Researcher: A phenylalanine stands out in a loop of this target, beside strands that carry three histidines, a glutamate and several nonpolar side chains. The protein is 4-diphosphocytidyl-2-C-methyl-D-erythritol kinase from Cytophagales, an enzyme of isoprenoid precursor synthesis. The binder is a 72-residue minibinder.
Target sequence: MISFPNAKINLGLSVLSKRPDGYHNIETCFYPIPWNDMLEIIPAKETVFTSSGNNIPGTSASNLCLKTYTLLKEKYPLSPVHIHLHKRIPIGAGLGGGSSDAAFTCKLLNDVFALKLSAAEMEDIVRPVGSDCAFFIENTSILAHEKGDYFSHPGIVNLSGKWIYLIHPGIHVATKEAYDGVVPNTDRKPIGDILKQPLSVWKAELVNDFERSVFEKYPAIKTLKEQMYKQGAAYAAMSGSGSTVFGIFNTKPETFHENTSNIQSCIAPL
Starting binder sequence: MTKREKNAIRFVRVARRELEKNNRRARSPKEYEKNRRLIFKGLEFFFDSLNTLTEEEIEKLAKEVAKELAKR

Co-folded model of the target and the binder:
């Protein structure tokens, strides 16, 4: 059985406060995008993971799919499977590719073994694997709160008929590094209220709090956002903690990125 | 549902059938892996091209992938 784990973007990201557990309270909108991996799960004599496509540094992607299988097997009598993951989504790029692979592993195992799990049950199973995993279960635009794992307003944003252009510049930004540059602040307009306004308002109001410090350290990422606007983007931002930059366009954009081996991009209708 | 979305669903259904045949009919692990790589290469090209292709080009691509898989 095959599925196509997709990426996400963040439409705004506000870092509100630091929690006692060392995590942060945030507000963001997750939006699913059509940049996808390929995941196959078949019956096997022993459980094995194999991969292809983009080079996976270390074992992090295999760990999330296998971790999801193990968590599900603790509750249900699963027989052994072969999990094959073909990576196309840039790794560590602010796109949630690894969390998507984990969530889609859960959904695919639910179908392969006819477990008939609800969305809520699958969300609970994958939440320990990563904070973004639960989003990919229902895989619709949604507001996220707390650690990014408490959801409200499913379907809050519809960008159907727009185009997205994504560029990953091959710069790695660690999540801790991105948070170290942010001053938490609760005195701001809620992202949910900004998203109800026309797309023309988003340029001025819909802020990703990681951008300031990340752009200071990595001016090339800032240049990509500026270039998205020069190409006619209605809205452009860094996704998550970076380093991927996206632009939302009313019509299909022209490409402008440098031709290098470490740059990955996607243009798609939404 | 758009024509593009309908063709994407049809292409994915063809790929699922070919992967299922490969799982049932492959005579060795090496043959399984070879056939999976071919099917995945077709899917990768399809996804990389889907947003630039016309309806007619999507149908032609689906037929060419099925023809290549039939040659073995």
């Amino acid at each position: 059985m095959i599925s196509f784990p997709n990426a996400k973007i963040n439409l705004g990201l506000s870092v509100l406060s630091k929690r006692p557990d060392g995590y942060h309270n945030i507000e963001t909108c997750f939006y699913p995008i059509p940049w996808n991996d390929m995941l196959e799960i078949i019956p096997a004599k022993e459980t094995v993971f194999t991969s292809s496509g983009n080079n996976i540094p270390g074992t992090s992607a295999s760990n999330l799919c296998l971790k999801t299988y193990t968590l599900l097997k603790e509750k249900y009598p699963l027989s052994p499977v072969h999990i094959h993951l073909h990576k196309r989504i840039p790794i560590g790029a602010g796109l949630g590719g690894g969390s998507s692979d984990a969530a889609f592993t859960c959904k695919l195992l639910n179908d392969v073994f006819a477990l008939k799990l609800s969305a809520a049950e699958m969300e609970d199973i994958v939440r320990p694997v990563g904070s973004d995993c639960a989003f990919f279960i229902e895989n619709t635009s949604i507001l996220a709160h707390e650690k990014g794992d408490y959801f409200s307003h499913p379907g809050i944003v519809n960008l159907s008929g727009k185009w997205i252009y994504l560029i990953h510049p091959g710069i790695h930004v660690a999540t801790k590094e991105a948070y170290d540059g942010v001053v938490p602040n609760t005195d701001r307009k809620p992202i949910g209220d900004i998203l109800k306004q026309p797309l023309s308002v988003w340029k001025a109001e819909l802020v990703n709090d990681f951008e300031r410090s990340v752009f200071e350290k990595y001016p090339a990422i800032k240049t990509l956002k500026e270039q998205m606007y020069k190409q006619g983007a209605a809205y452009a931002a860094m996704s998550g903690s970076g380093s991927t930059v996206f632009g939302i366009f009313n019509t299909k954009p022209e490409t402008f990125h440098e031709n290098t081996s470490n740059i990955q991009s996607c243009i798609a209708p939404l | 549902m758009t024509k593009r979305e309908k063709n994407a669903i049809r292409f994915v259904r063809v790929a699922r059938r070919e992967l299922e045949k490969n799982n049932r009919r492959a005579r060795s692990p090496k043959e399984y892996e070879k056939n999976r790589r071919l099917i995945f290469k077709g899917l990768e090209f399809f996804f990389d091209s889907l947003n630039t292709l016309t309806e007619e080009e999507i149908e032609k691509l689906a037929k060419e992938v099925a023809k290549e898989l039939a040659k073995r």
What does the site offer?

Modeller: Target Phe4 is the aromatic landmark. Near it lie Ile2 and Met38, which are nonpolar, then His82, His84 and His86, with Glu40 and Arg88 supplying opposite charges. The binder covers this surface with two helices. Nothing here has been measured: structures and outcomes alike are computed.

Researcher: The first round makes three replacements together: Arg16 to Trp on helix 1, and Arg36 to Lys and Glu44 to Gln on helix 2. How does the set fare?

Modeller: It is predicted to bind far worse, so the parent sequence stays unchanged. In the parent, Arg16 hydrogen-bonds to the backbone of target Ile2, Arg36 bonds to His84, and Glu44 bonds to His86. The variant has no reliable predicted pose, so its new contacts can't be read. Two charges are lost, which may hurt, but the round can't say which replacement does the damage.

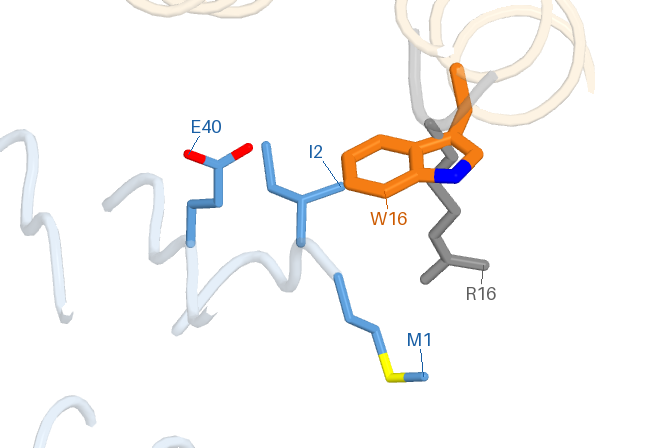
Binder Arg16 to Trp, laid onto the earlier design's pose, with target Met1, Ile2 and Glu40; the old side chain is gray, the new one orange and the target blue. In every panel, a dashed line is a polar contact in that particular model; a bond that most other predictions lack is treated as absent in the text.

Researcher: Next, Glu44 to Thr alone, on helix 2.

Modeller: This one scores below the parent sequence, which is kept. Glu44 hydrogen-bonds to target His86; Thr44 makes only slight contact with Met38, His86 and Arg88. Binder Asn51 also loses its packing on Ala268. Threonine is shorter and uncharged, so it probably can't replace what the glutamate provides.

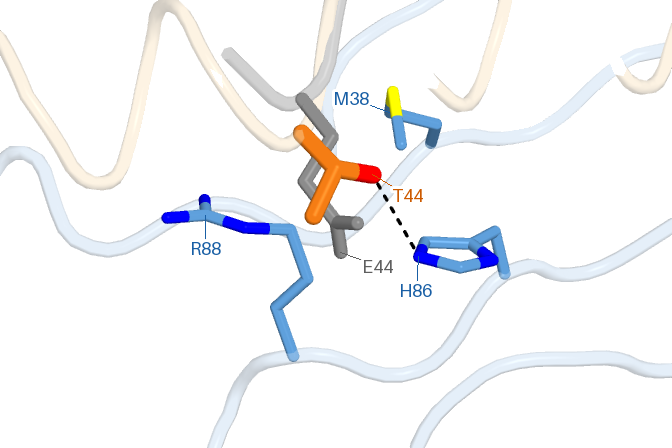
Binder Glu44 to Thr, beside target Met38, His86 and Arg88.

Researcher: And Phe47 to Ile, further along the same helix?

Modeller: Far worse predicted binding, and the parent sequence stands. Phe47 packs against target Phe4, Asn36, Met38 and Arg88, whereas the isoleucine variant gives no dependable pose. Isoleucine is nonpolar too, so the likely loss is the broad aromatic ring.

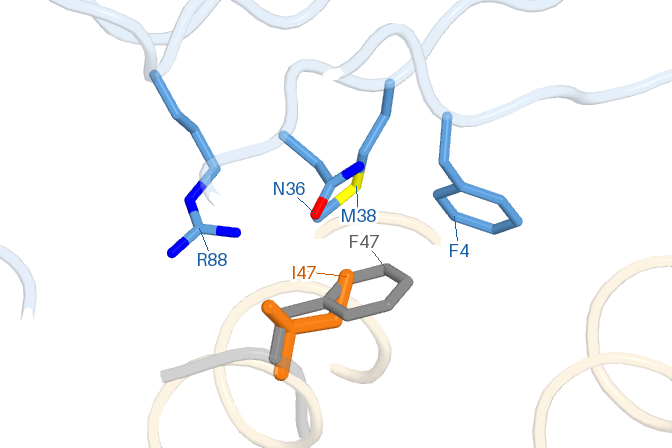
Binder Phe47 to Ile, with target Phe4, Asn36, Met38 and Arg88.

Researcher: Asp48 to Glu keeps the charge. Does that make it harmless?

Modeller: No, it is expected to be a weaker binder, and aspartate remains. Asp48 forms a salt bridge with target Arg88, while Glu48 hardly meets that arginine. Since the charge is the same, the extra length is the probable problem.

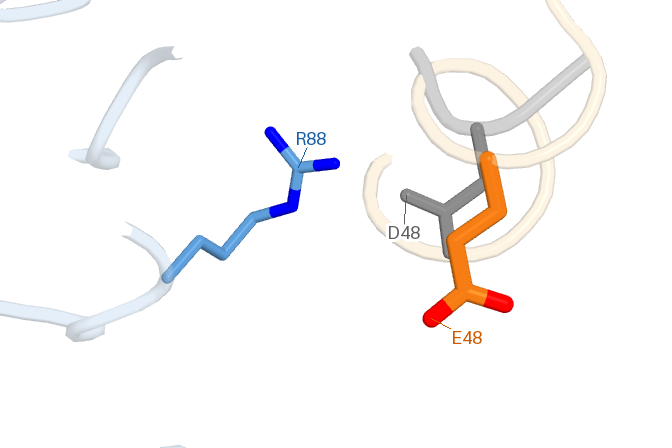
Binder Asp48 to Glu, facing target Arg88.

Researcher: Now Phe40 to His, in the middle of helix 2.

Modeller: The variant scores far below the parent sequence and is not carried forward. Phe40 lies against target Ile2, Met38, His84 and His86. With histidine, the predicted pose can't be trusted. A smaller, more polar ring presumably suits this partly nonpolar patch less well.

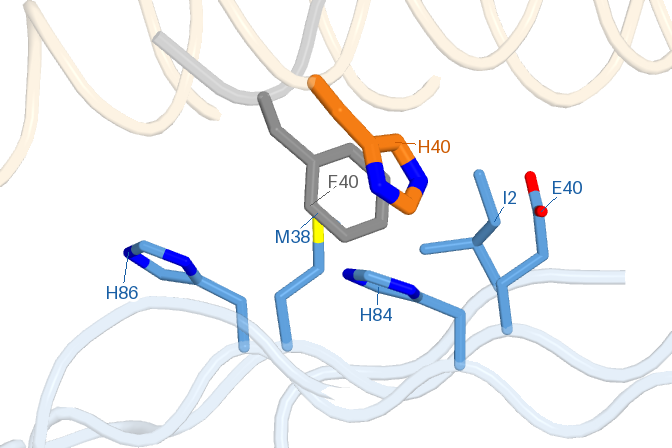
Binder Phe40 to His, with target Ile2, Met38, Glu40, His84 and His86.

Researcher: The following round has Phe40 to His again, now joined by Arg16 to Lys and Asn51 to Tyr.

Modeller: Again, binding is predicted to be far worse, and the parent sequence holds. Arg16 bonds to the backbone of target Ile2, and Asn51 bonds to the backbone of Ile267 and touches Ala268. No trustworthy pose shows what replaces them. Phe40 to His fares just as badly alone, so it may account for the result; the other two replacements remain unjudged.

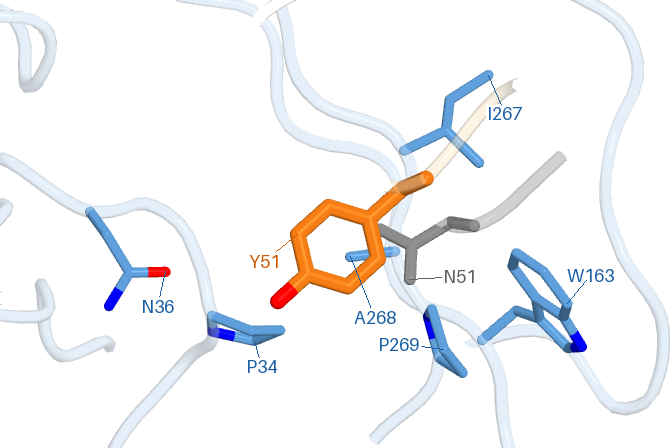
Binder Asn51 to Tyr, with target Pro34, Asn36, Trp163, Ile267, Ala268 and Pro269.

Researcher: What about Leu43 to Arg, also on helix 2?

Modeller: That is expected to be a much weaker binder, so leucine stays. Leu43 packs against target Phe4 and Met38, and the arginine variant has no pose worth reading. Putting a charge against two nonpolar side chains is a plausible cause.

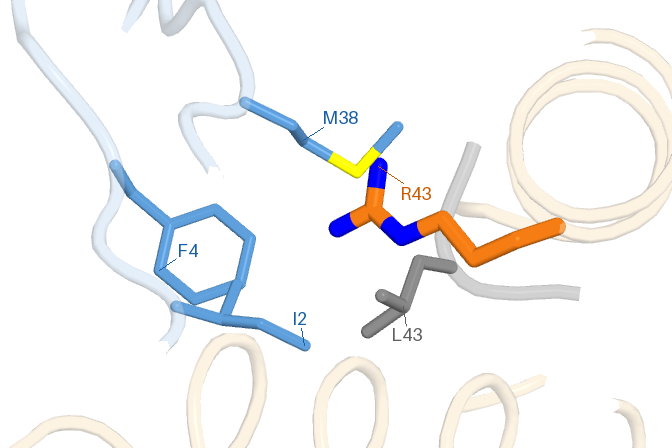
Binder Leu43 to Arg, near target Ile2, Phe4 and Met38.

Researcher: Glu33 to Ile, near the start of helix 2?

Modeller: It is predicted to bind better, and Ile33 enters the parent sequence. Glu33 has no steady contact with the target; Ile33 packs on His82. The whole pose shifts as well. Arg4 gains a hydrogen bond to target Asn36, and Glu5 and Ala8 reach Phe4, while Val12 leaves Phe4 and both Arg16 and Leu19 lose their contacts with Ile2. A nonpolar side chain probably suits this spot better than a charged one that pairs with nothing, though the shift may contribute too.

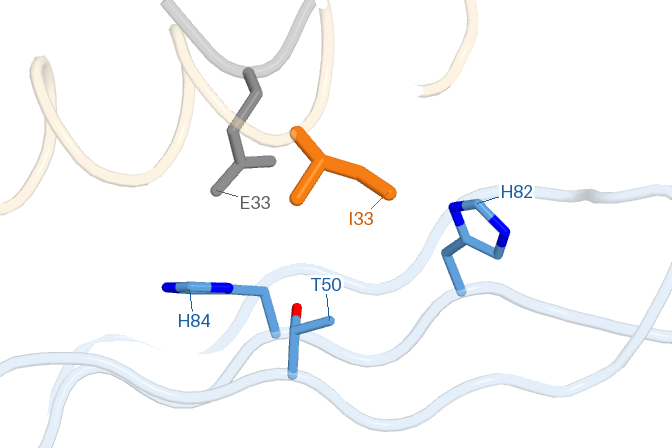
Binder Glu33 to Ile, with target Thr50, His82 and His84.

Researcher: Back to position 40, with Phe40 to Pro.

Modeller: Far below the parent sequence, in the predictions, and Phe40 is retained. In the shifted pose, Phe40 packs on target Met38, Glu40, His84 and His86. The proline variant yields no confident arrangement. Proline tends to disrupt helices and has no aromatic ring, so a poor result is unsurprising.

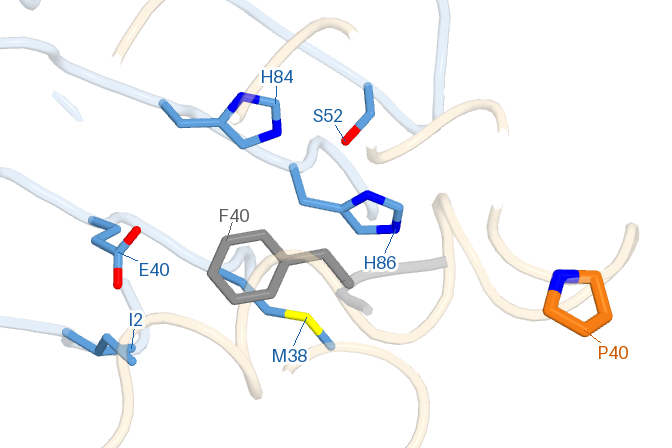
Binder Phe40 to Pro, laid onto the earlier design's pose, with target Ile2, Met38, Glu40, Ser52, His84 and His86.

Researcher: Then Phe47 to Trp.

Modeller: This replacement is expected to give a stronger binder, and it joins Ile33 in the parent sequence. Trp47 keeps all four of phenylalanine's partners: target Phe4, Asn36, Met38 and Arg88. Elsewhere, binder Glu44 gains a salt bridge with Arg88, and Arg4 loses its bond to Asn36. The larger aromatic surface is a likely benefit.

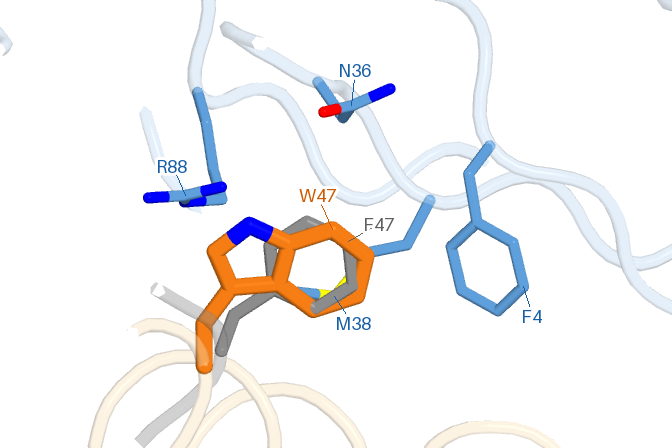
Binder Phe47 to Trp, against target Phe4, Asn36, Met38 and Arg88.

Researcher: Arg16 to Tyr, this time by itself on helix 1?

Modeller: It scores below the parent sequence, so Arg16 stays. Since the shift, Arg16 forms a salt bridge with target Glu40. Tyr16 hydrogen-bonds to Glu40 and packs on it and Ile2, but it can't offer a positive charge, which probably matters. Contacts around it are reshuffled too: Thr2 reaches Leu270, Val12 trades Ile2 for Phe4, Glu5 trades Phe4 for Pro34, and Ala8 loses Phe4.

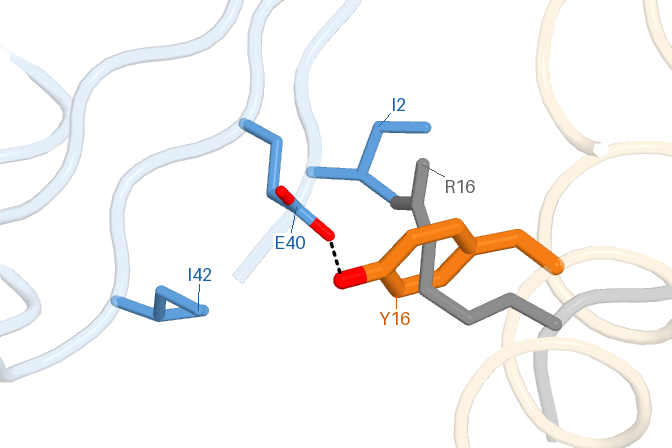
Binder Arg16 to Tyr, with the old binder laid onto the new pose, beside target Ile2, Glu40 and Ile42.

Researcher: Another triple, all on helix 2: Arg37 to Lys, Lys41 to Glu and Glu44 to Lys.

Modeller: Predicted binding is far worse, and none of the three is kept. Arg37 bonds to the backbone of target Ser51 and packs on Ser52; Lys37 loses the bond but touches Ser52 and His84. Glu41 gains a bond to the backbone of Gly53, where Lys41 has only a faint contact with His86. Glu44 gives up its bond to His86 and its salt bridge with Arg88, leaving Lys44 with slight contacts to Met38 and His86. A positive charge near Arg88 is a likely handicap, but the round doesn't separate the three effects.

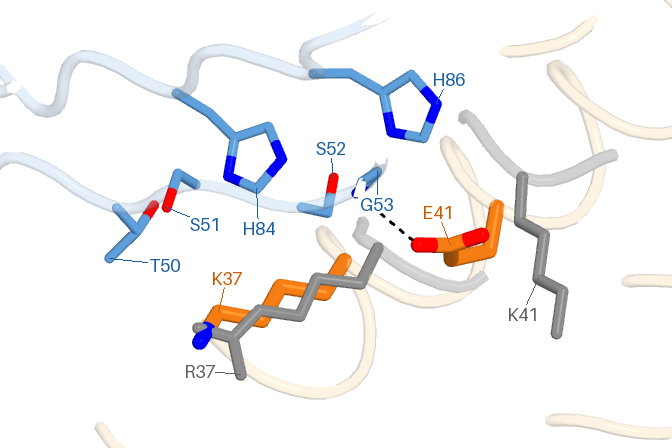
Binder Arg37 to Lys and Lys41 to Glu, with target Thr50, Ser51, Ser52, Gly53, His84 and His86.

Researcher: Phe40 to Tyr, on its own?

Modeller: Level with the parent sequence, as far as the predictions can tell, so phenylalanine remains. Tyr40 retains the packing on target Met38, Glu40, His84 and His86 and adds a hydrogen bond to Glu40. The contacts don't show why that extra bond brings no gain.

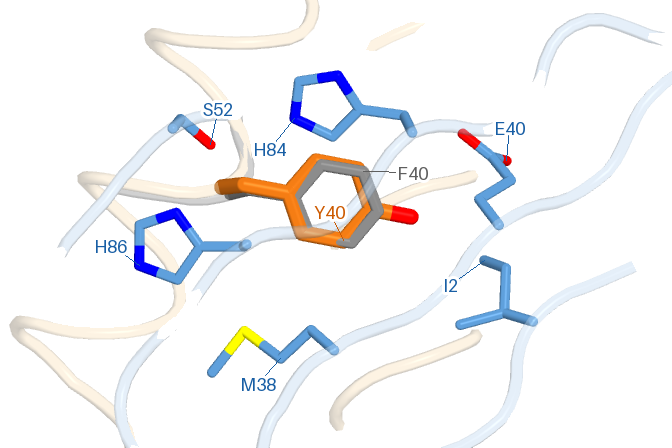
Binder Phe40 to Tyr, with target Ile2, Met38, Glu40, Ser52, His84 and His86.

Researcher: Now the same Phe40 to Tyr comes with Lys21 to Arg on helix 1 and Arg36 to Met on helix 2.

Modeller: Together they are predicted to bind better, and all three enter the parent sequence. Position 21 has no steady target contact before or after. Arg36 gives up a salt bridge with target Glu40, a hydrogen bond to His82 and packing on Ile42; Met36 still packs on His82 and His84. Tyr40 bonds to Glu40 and packs on Met38, His84 and His86. Tyrosine alone brings no change, so the gain seems to need at least one of the other two. The lost polar contacts leave it unexplained.

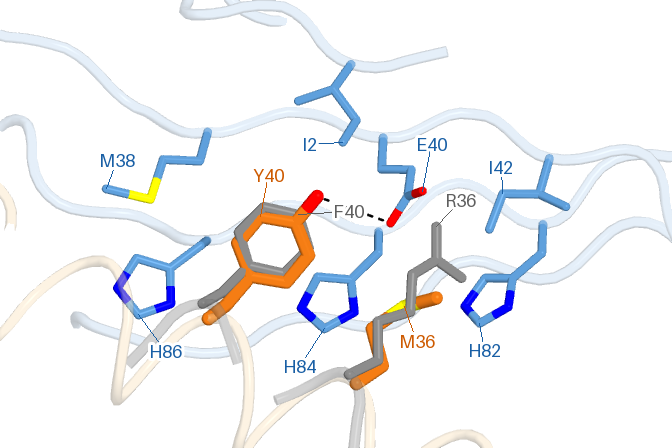
Binder Phe40 to Tyr and Arg36 to Met, with target Ile2, Met38, Glu40, Ile42, His82, His84 and His86.

Researcher: Which design is best overall?

Modeller: This last one, carrying Arg21, Ile33, Met36, Tyr40 and Trp47. It is expected to be a far stronger binder than the starting design, and its predicted interface is confident.
Final binder sequence: MTKREKNAIRFVRVARRELERNNRRARSPKEYIKNMRLIYKGLEFFWDSLNTLTEEEIEKLAKEVAKELAKR

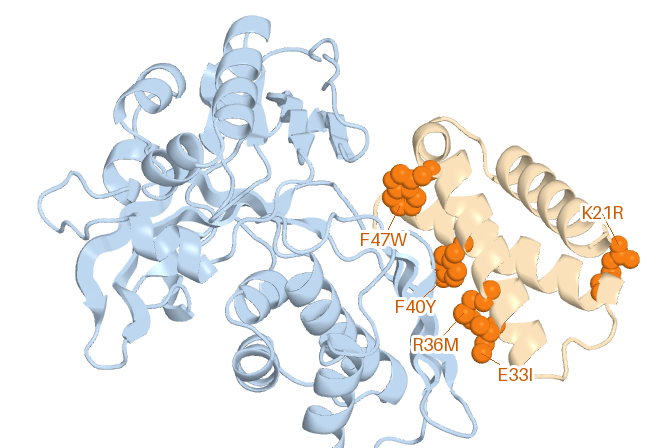
The whole final complex, with the target pale blue, the binder pale orange and the side chains that differ from the start shown as orange spheres.

Researcher: So what does this target want from a binder?

Modeller: The predictions favor a broad aromatic at 47, over target Phe4, Met38 and Arg88: tryptophan above phenylalanine, and isoleucine far behind. Position 40 also wants a large aromatic, phenylalanine or tyrosine; histidine and proline are to be avoided. Leucine suits 43, where arginine does badly, and isoleucine at 33 beats glutamate. Methionine at 36 looks acceptable, though its own share of the gain is unknown.

Researcher: And the charged positions?

Modeller: Keep Arg16 for target Glu40; tyrosine there is predicted to be worse, while lysine and tryptophan appear only in failing combinations. Keep Glu44 for His86 and Arg88, since threonine is worse alone and glutamine and lysine fail only in company. Arg37, which bonds to the backbone of Ser51, is also worth keeping, though lysine there is never tested alone. Asp48 is favored over glutamate in the starting pose, but the final interface shows no contact from it. On helix 1, Glu5, Ala8 and Ile9 pack around Phe4, and Ile9 and Val12 cover Ile2. Overall, the predictions favor aromatic and nonpolar side chains at the center, with charges kept where an opposite charge or a hydrogen-bonding partner awaits.